A protein surface that mixes helices with loops poses a double chemical problem. A binder must cover exposed hydrophobic side chains, and it must also offer partners to any polar groups that it takes away from water. The target here, a GntR family transcriptional regulator, presents such a surface to a nanobody (VHH). Every structure and outcome below is computed, and none comes from measurement.

Target sequence: MKPILDETKPIFLQIKEQLEDSIISGSIKTGERVPSTNEFASYYKINPATAAKGINELVDESILYKRRGVGMFVTEDAKQILIEKRRQSFYKNYLLPLKNEAEKLQISQEELKEMVERLEQDDEN

Starting nanobody, the first lead: QLQLVESGGGLVQAGGSMRLSCAASRNVGTDIVGWHRQAPGKQRELVAKIFLSQLEYADSVKGRFTISRDNTKNTVYLQMNSLKVEDTAVYYCAAEDLSTKREYWGQGTQVTVSS

Predicted starting complex, target first:
Amino acid sequence: MKPILDETKPIFLQIKEQLEDSIISGSIKTGERVPSTNEFASYYKINPATAAKGINELVDESILYKRRGVGMFVTEDAKQILIEKRRQSFYKNYLLPLKNEAEKLQISQEELKEMVERLEQDDEN
Amino acid sequence: QLQLVESGGGLVQAGGSMRLSCAASRNVGTDIVGWHRQAPGKQRELVAKIFLSQLEYADSVKGRFTISRDNTKNTVYLQMNSLKVEDTAVYYCAAEDLSTKREYWGQGTQVTVSS
């Protein structure tokens, strides 16, 4: 059995990211209940406060909302908020590392553009 | 209640590929969903499971099998590549509802790998 969580990263951040990924992918839909703090803590065998931190950050960001006595639910705007957040960081998280590696491999900007165009053709097949 | 129906099993030659499907009667995006298998005379063993975006695999299938989910069809898949004779088993889909702790099981689908 491999580890469920990456020990080199803060646990609360990994839980937060798993919820974000699930909302973006549609595994959890608008208005659906997410796993509770205790359910996360039981599944990952972690302190409930750590799970609570990840979930509470999503509440503060308007991704989740609390229904008293019922649980935490996905807001109407959650997916759109998350998509916009990822679009704003897309350059830093994907394009900049790509550019840096291309420079190490002596791949020119024109070659890189051609490689991107080939990705579209490969997907079509 | 949750109903699970497996399909896609059959006979395949070693080295081949096969995809199993588990159709669920409701959205299972927040359930723990897994594939288990039971070979003749052996105990049932976990093969793969998915919870949210977290995937787990038995060591015997890592790199060969992939679990995935299509939430628009309420279906969980097991893609099996590089099949071996020892992969021969009845494969079961199972789901656990975290809030109730209830487990639900499908009827199973036979996978037979011939040499």
């Amino acid at each position: 059995m491999k580890p469920i969580l990456d020990e080199t990263k803060p646990i609360f951040l990994q839980i937060k990211e798993q919820l974000e990924d699930s909302i973006i992918s549609g595994s959890i839909k608008t208005g659906e209940r997410v796993p509770s703090t205790n359910e996360f803590a039981s599944y990952y065998k972690i302190n409930p406060a750590t799970a609570a931190k990840g979930i509470n950050e999503l509440v503060d960001e308007s991704i989740l909302y609390k229904r008293r006595g019922v649980g935490m639910f996905v807001t109407e705007d959650a997916k759109q908020i998350l998509i916009e957040k990822r679009r704003q960081s897309f350059y830093k998280n994907y394009l900049l590392p790509l550019k840096n590696e291309a420079e190490k491999l002596q791949i020119s900007q024109e070659e890189l553009k051609e490689m991107v165009e080939r990705l579209e053709q490969d997907d079509e097949n | 209640q949750l109903q699970l129906v497996e399909s896609g099993g059959g006979l395949v030659q070693a080295g081949g590929s096969m995809r199993l499907s588990c159709a669920a009667s409701r959205n299972v995006g927040t359930d723990i969903v897994g594939w288990h298998r039971q070979a003749p005379g052996k105990q049932r063993e976990l093969v793969a499971k998915i919870f949210l975006s977290q995937l787990e695999y038995a060591d015997s299938v890592k790199g060969r099998f992939t679990i995935s989910r299509d939430n628009t069809k309420n279906t969980v898949y097991l893609q099996m590549n590089s099949l071996k004779v020892e992969d021969t088993a009845v494969y079961y889909c199972a789901a656990e509802d975290l809030s109730t702790k209830r487990e639900y099981w499908g009827q199973g689908t036979q996978v037979t790998v011939s040499s």

Numbering is sequential along each chain, without any antibody scheme.

## Mutant 1: G29L

Should G29L go into the next round of design? No, it is predicted to undermine binding severely. The binder's Gly29, in CDR1, only grazes target Ser27, and with leucine there the complex has no reliable modelled arrangement. The loop may need glycine's small size or backbone freedom.

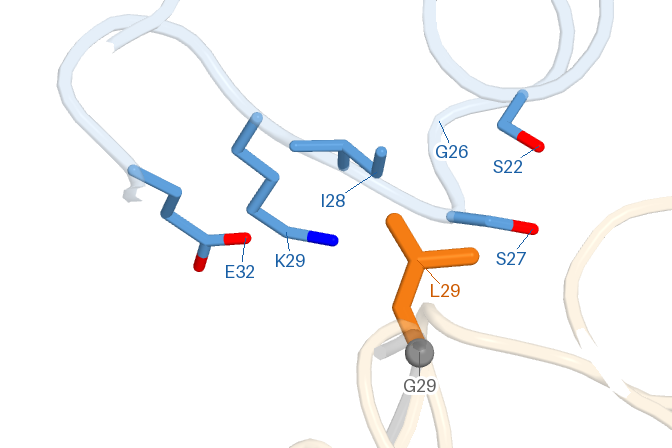
G29L laid onto the earlier design's pose, with the old residue gray, the new one orange, and target Ser22, Gly26, Ser27, Ile28, Lys29 and Glu32 blue. Each close-up shows one of several predicted models, with close polar atoms joined by dashes; the text goes by what most predictions agree on, which may be fewer bonds.

## Mutant 2: F51N

After F51N, does predicted binding go down, go up or stay level? It goes down sharply. Phe51 in CDR2 lies against target Pro35, Phe40 and Tyr43, whereas the asparagine mutant cannot be placed with confidence. A small polar amide is probably a poor substitute for an aromatic ring on this hydrophobic patch.

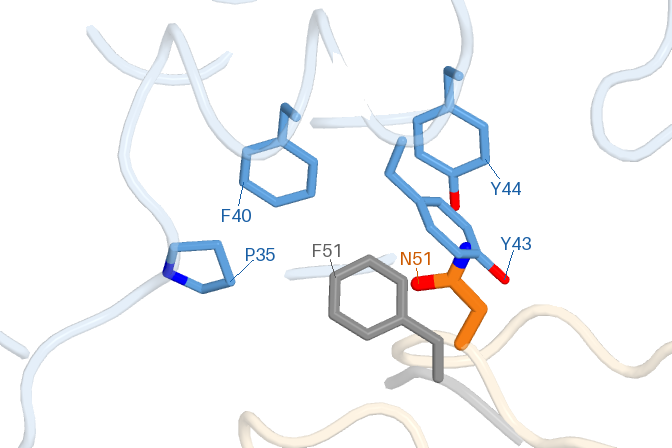
F51N laid onto the earlier design's pose, with target Pro35, Phe40, Tyr43 and Tyr44.

## Mutant 3: T30V

Is T30V predicted to improve on the current lead? No, it is a step backward. Threonine and valine at this CDR1 position both rest on target Ile28 and Pro35, and the binder's Gln54 even adds contact with target Tyr44. The contacts do not explain the loss, though the similar shapes suggest that threonine's hydroxyl matters.

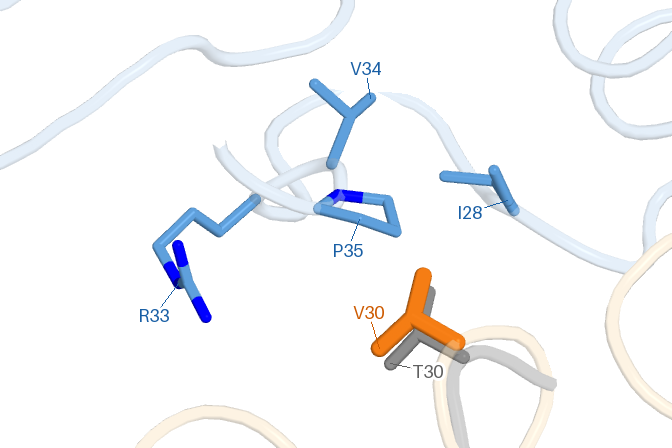
T30V beside target Ile28, Arg33, Val34 and Pro35.

## Mutant 4: I32V

Does I32V make the nanobody bind better? Yes, predicted binding goes up, and this mutant becomes the current lead. The CDR1 side chain loses a carbon but keeps its contact with target Tyr43, while the binder's Lys101 gains a hydrogen bond to target Ser42. The smaller residue may let the binder settle more comfortably against that helix.

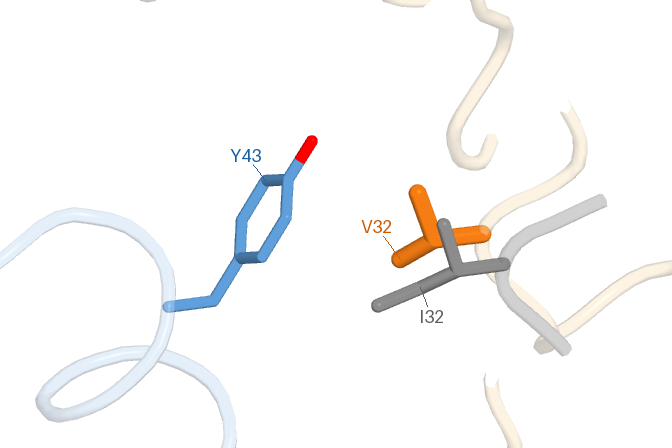
I32V beside target Tyr43.

## Mutant 5: E56D

What does E56D do to predicted affinity? It raises it greatly, and the mutation joins I32V in the current lead. Glu56 in CDR2 simply leans on target Ile4, but Asp56 hydrogen-bonds to that residue's backbone and touches target Met1 and Pro3. The binder's Lys49 now meets Met1 and bonds to its backbone, and binder Gln54 reaches target Tyr44. The charge is unchanged, so the shorter side chain probably positions the carboxylate better for the target's N-terminal segment.

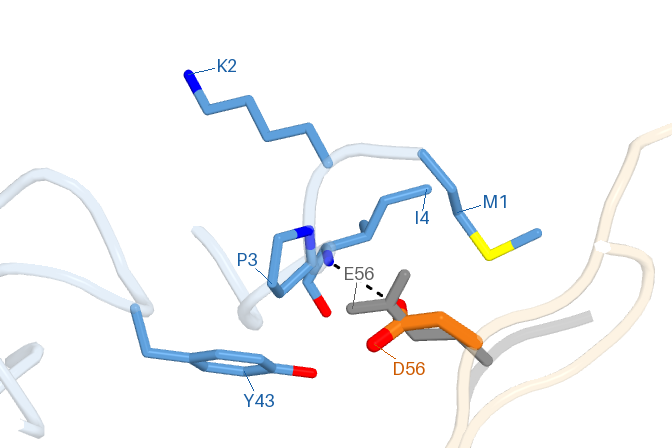
E56D with target Met1, Lys2, Pro3, Ile4 and Tyr43.

## Mutant 6: Q54L

Would Q54L impair or improve recognition of the target? It is predicted to impair it badly. Gln54 in CDR2 hydrogen-bonds to the target's Ile4 backbone and Gln18, and rests on its Tyr44. Leucine touches target Pro3, Gln18 and Tyr43, but its side chain can make neither bond, which is the likely cost. The binder also loses the bonds from Asn27 and Lys49 to the target backbone, and Phe51's contact with Tyr44.

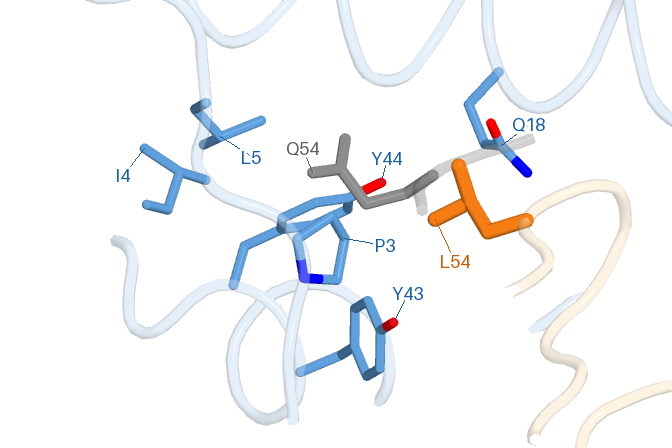
Q54L among target Pro3, Ile4, Leu5, Gln18, Tyr43 and Tyr44.

## Mutant 7: K101G

Should K101G be carried forward? No, it weakens modelled binding. In the current lead, Lys101 of CDR3 only brushes target Ser42. Glycine makes no lasting contact, and the binder's Lys49 stops packing against target Met1. The effect may be indirect, perhaps through a looser CDR3.

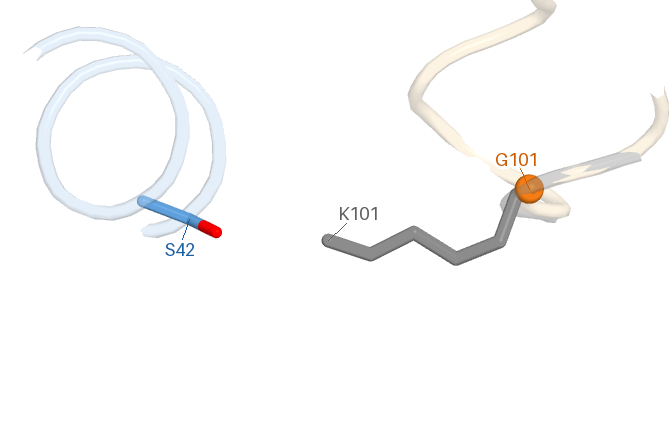
K101G near target Ser42.

## Mutant 8: T30Y

Which way does predicted binding move after T30Y? It falls steeply. Thr30 in CDR1 fits against target Ile28 and Pro35, but the tyrosine mutant yields no trustworthy binding geometry. Tyrosine keeps a hydroxyl, yet its ring is probably too large for the space.

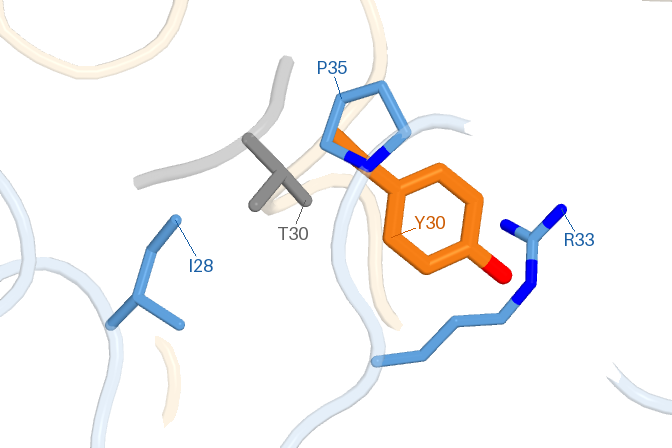
T30Y with target Ile28, Arg33 and Pro35.

## Mutant 9: Y57M

Is Y57M expected to be an improvement on the current lead? No, the two are roughly equal, so tyrosine stays. Either side chain at this CDR2 position makes only glancing contact with target Met1, which suggests that the aromatic ring adds little to the interface.

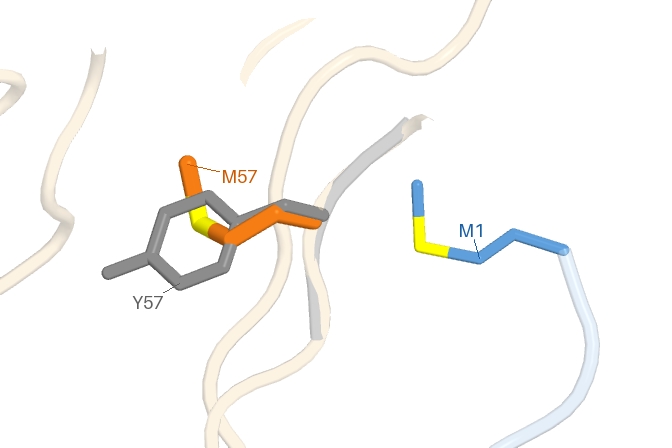
Y57M near target Met1.

## Mutant 10: S53H

Does S53H help the binder hold the target? No, it is predicted to bind worse. Ser53 in CDR2 lightly touches target Gln18, Asp21 and Ser22. Histidine presses against Asp21 and Ser22, hydrogen-bonds to Ser22 and uses its backbone to bond to Gln18, while binder Gln54 gains contact with target Pro3. These additions do not account for the decline, though accommodating a bulky polar ring may cost more than they return.

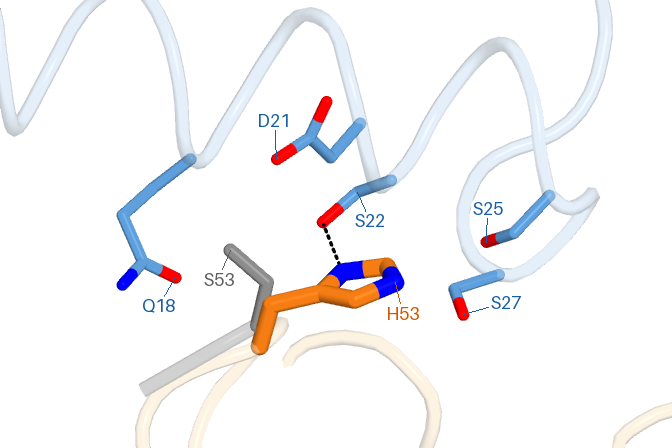
S53H beside target Gln18, Asp21, Ser22, Ser25 and Ser27.

## Mutant 11: Q54M

How does Q54M affect computed affinity? It reduces it greatly. Methionine resembles glutamine in length but lacks the amide, so the hydrogen bonds to target Ile4 and Gln18 give way to faint contacts with Ile4, Leu5, Gln18 and Tyr44. The binder's Asp56 also loses its hold on target Pro3 and the Ile4 backbone. Together with Q54L, this points to the amide as an anchor for CDR2.

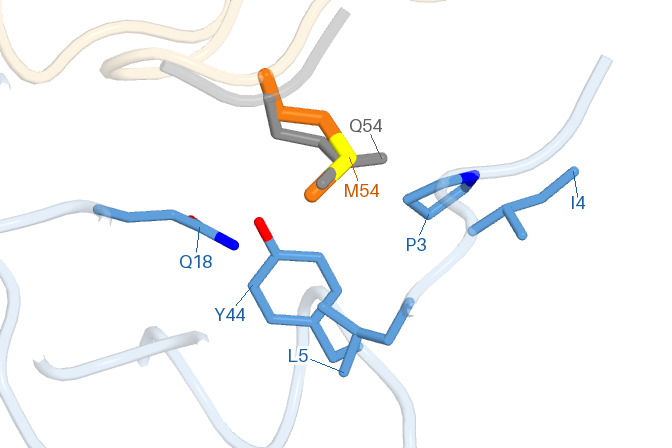
Q54M among target Pro3, Ile4, Leu5, Gln18 and Tyr44.

## Mutant 12: K101R

Would K101R change recognition of the target? Yes, predicted recognition suffers. Arginine keeps the positive charge in CDR3 and turns lysine's marginal contact with target Ser42 into a hydrogen bond. The contacts leave this loss unexplained, but charge alone does not seem to be enough here.

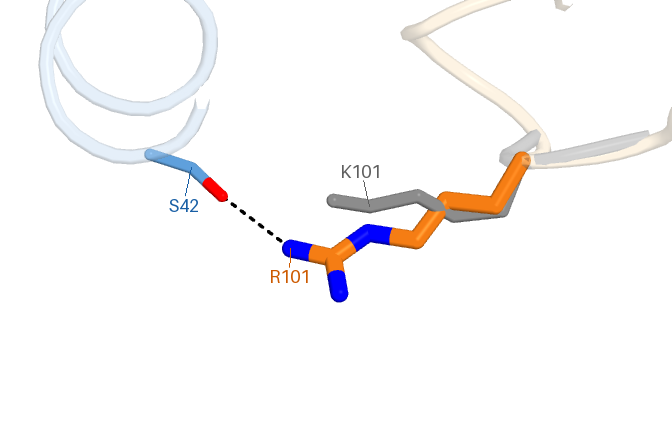
K101R near target Ser42.

## Mutant 13: S99G

Does S99G belong in the next round? It is optional, since predicted binding is about the same, and the current lead keeps serine. Ser99 in CDR3 skims target Arg33 and Glu39, and glycine skims only Glu39. The binder's Leu52 picks up contact with target Ser22, with no evident net benefit.

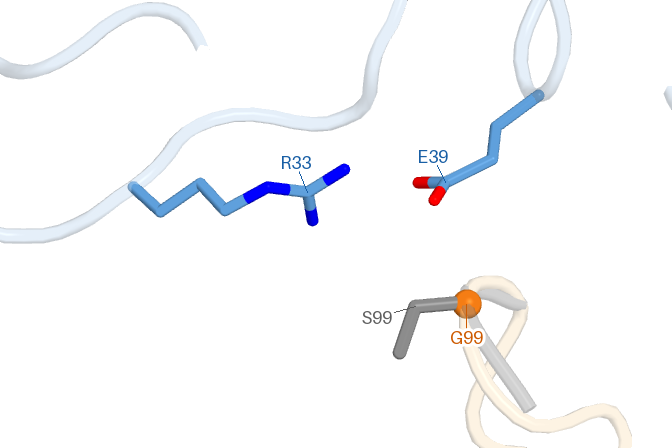
S99G near target Arg33 and Glu39.

## Mutant 14: L52H

After L52H, is modelled binding higher, lower or level? It is much lower. Leu52 in CDR2 nestles against target Gln18, Ile28 and Phe40, whereas histidine meets Leu19, Ile28, Pro35 and Phe40. A polar ring probably suits these hydrophobic neighbours poorly.

The surrounding interface shifts too. Binder Thr30 and Ser53 gain hydrogen bonds to target Arg33 and Ser22, respectively. However, Thr30 leaves target Ile28, binder Phe51 leaves target Tyr44, and binder Asn27 loses its bond to the target's Ser27 backbone.

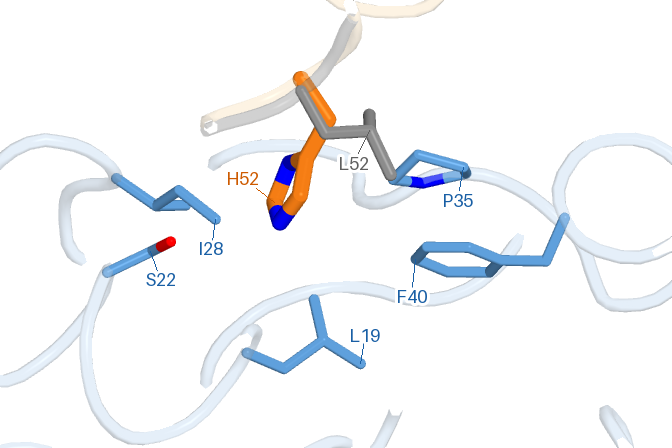
L52H with the old binder laid onto the new pose, showing target Leu19, Ser22, Ile28, Pro35 and Phe40.

## Mutant 15: S53T

Is S53T predicted to outperform the current lead? Yes, it is an improvement, and it is kept alongside I32V/E56D. Like serine, threonine at this CDR2 position only grazes target Gln18, Asp21 and Ser22, so the contacts offer no explanation. Its branched side chain might steady the loop without the bulk of histidine.

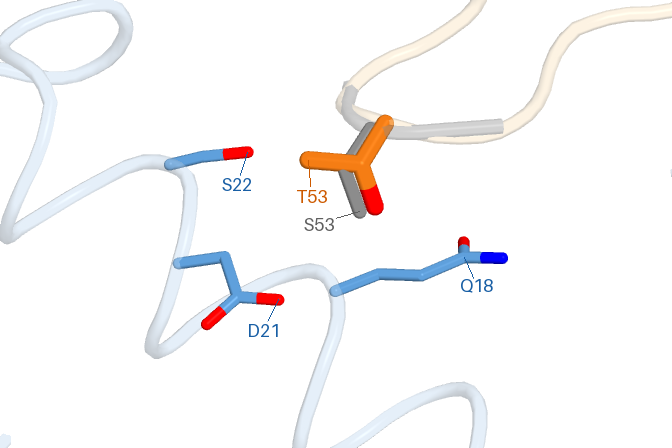
S53T beside target Gln18, Asp21 and Ser22.

## Mutant 16: Y57H

What does Y57H do to expected affinity? It leaves it essentially alone, and the mutation is not kept. Histidine, like tyrosine and methionine, scarcely reaches target Met1, consistent with a tolerant CDR2 position at the edge of the interface.

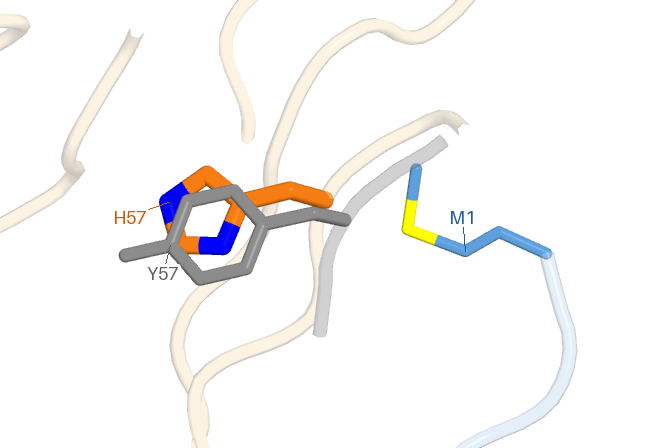
Y57H near target Met1.

## The resulting design

The best design overall is I32V/S53T/E56D. It ranks far above the starting nanobody in predicted binding, and its interface is modelled with confidence.

Final sequence: QLQLVESGGGLVQAGGSMRLSCAASRNVGTDVVGWHRQAPGKQRELVAKIFLTQLDYADSVKGRFTISRDNTKNTVYLQMNSLKVEDTAVYYCAAEDLSTKREYWGQGTQVTVSS

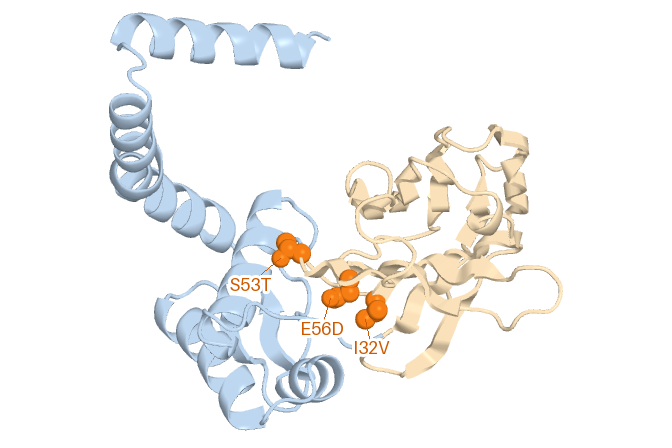
The whole final complex, with the target pale blue, the binder pale orange and the side chains that differ from the start as orange spheres.

## What this target wants

The predictions favor a binder whose CDR2 combines hydrophobic packing with well-placed hydrogen bonds. Aromatic Phe51 covers target Pro35, Phe40, Tyr43 and Tyr44, and aliphatic Leu52 meets target Gln18, Ile28 and Phe40. The amide of Gln54 and the short carboxylate of Asp56 both engage the target's Ile4 backbone, while binder Lys49 holds target Met1.

Around this core, the preferred binder residues are compact: glycine at 29, threonine at 30 and 53, and valine at 32. Lysine fares better than glycine or arginine at 101, and positions 57 and 99 tolerate the substitutions tried. The binder's Asn27, Leu46, Arg69, Asn71 and Leu98 also contact the target, but their preferences are untested.

The predictions argue against polar replacements at 51 and 52, hydrophobic replacements at 54, and bulky side chains at 29, 30 and 53. They also caution against choosing a mutation just because it adds a hydrogen bond, since a mutant can gain one and still rank lower.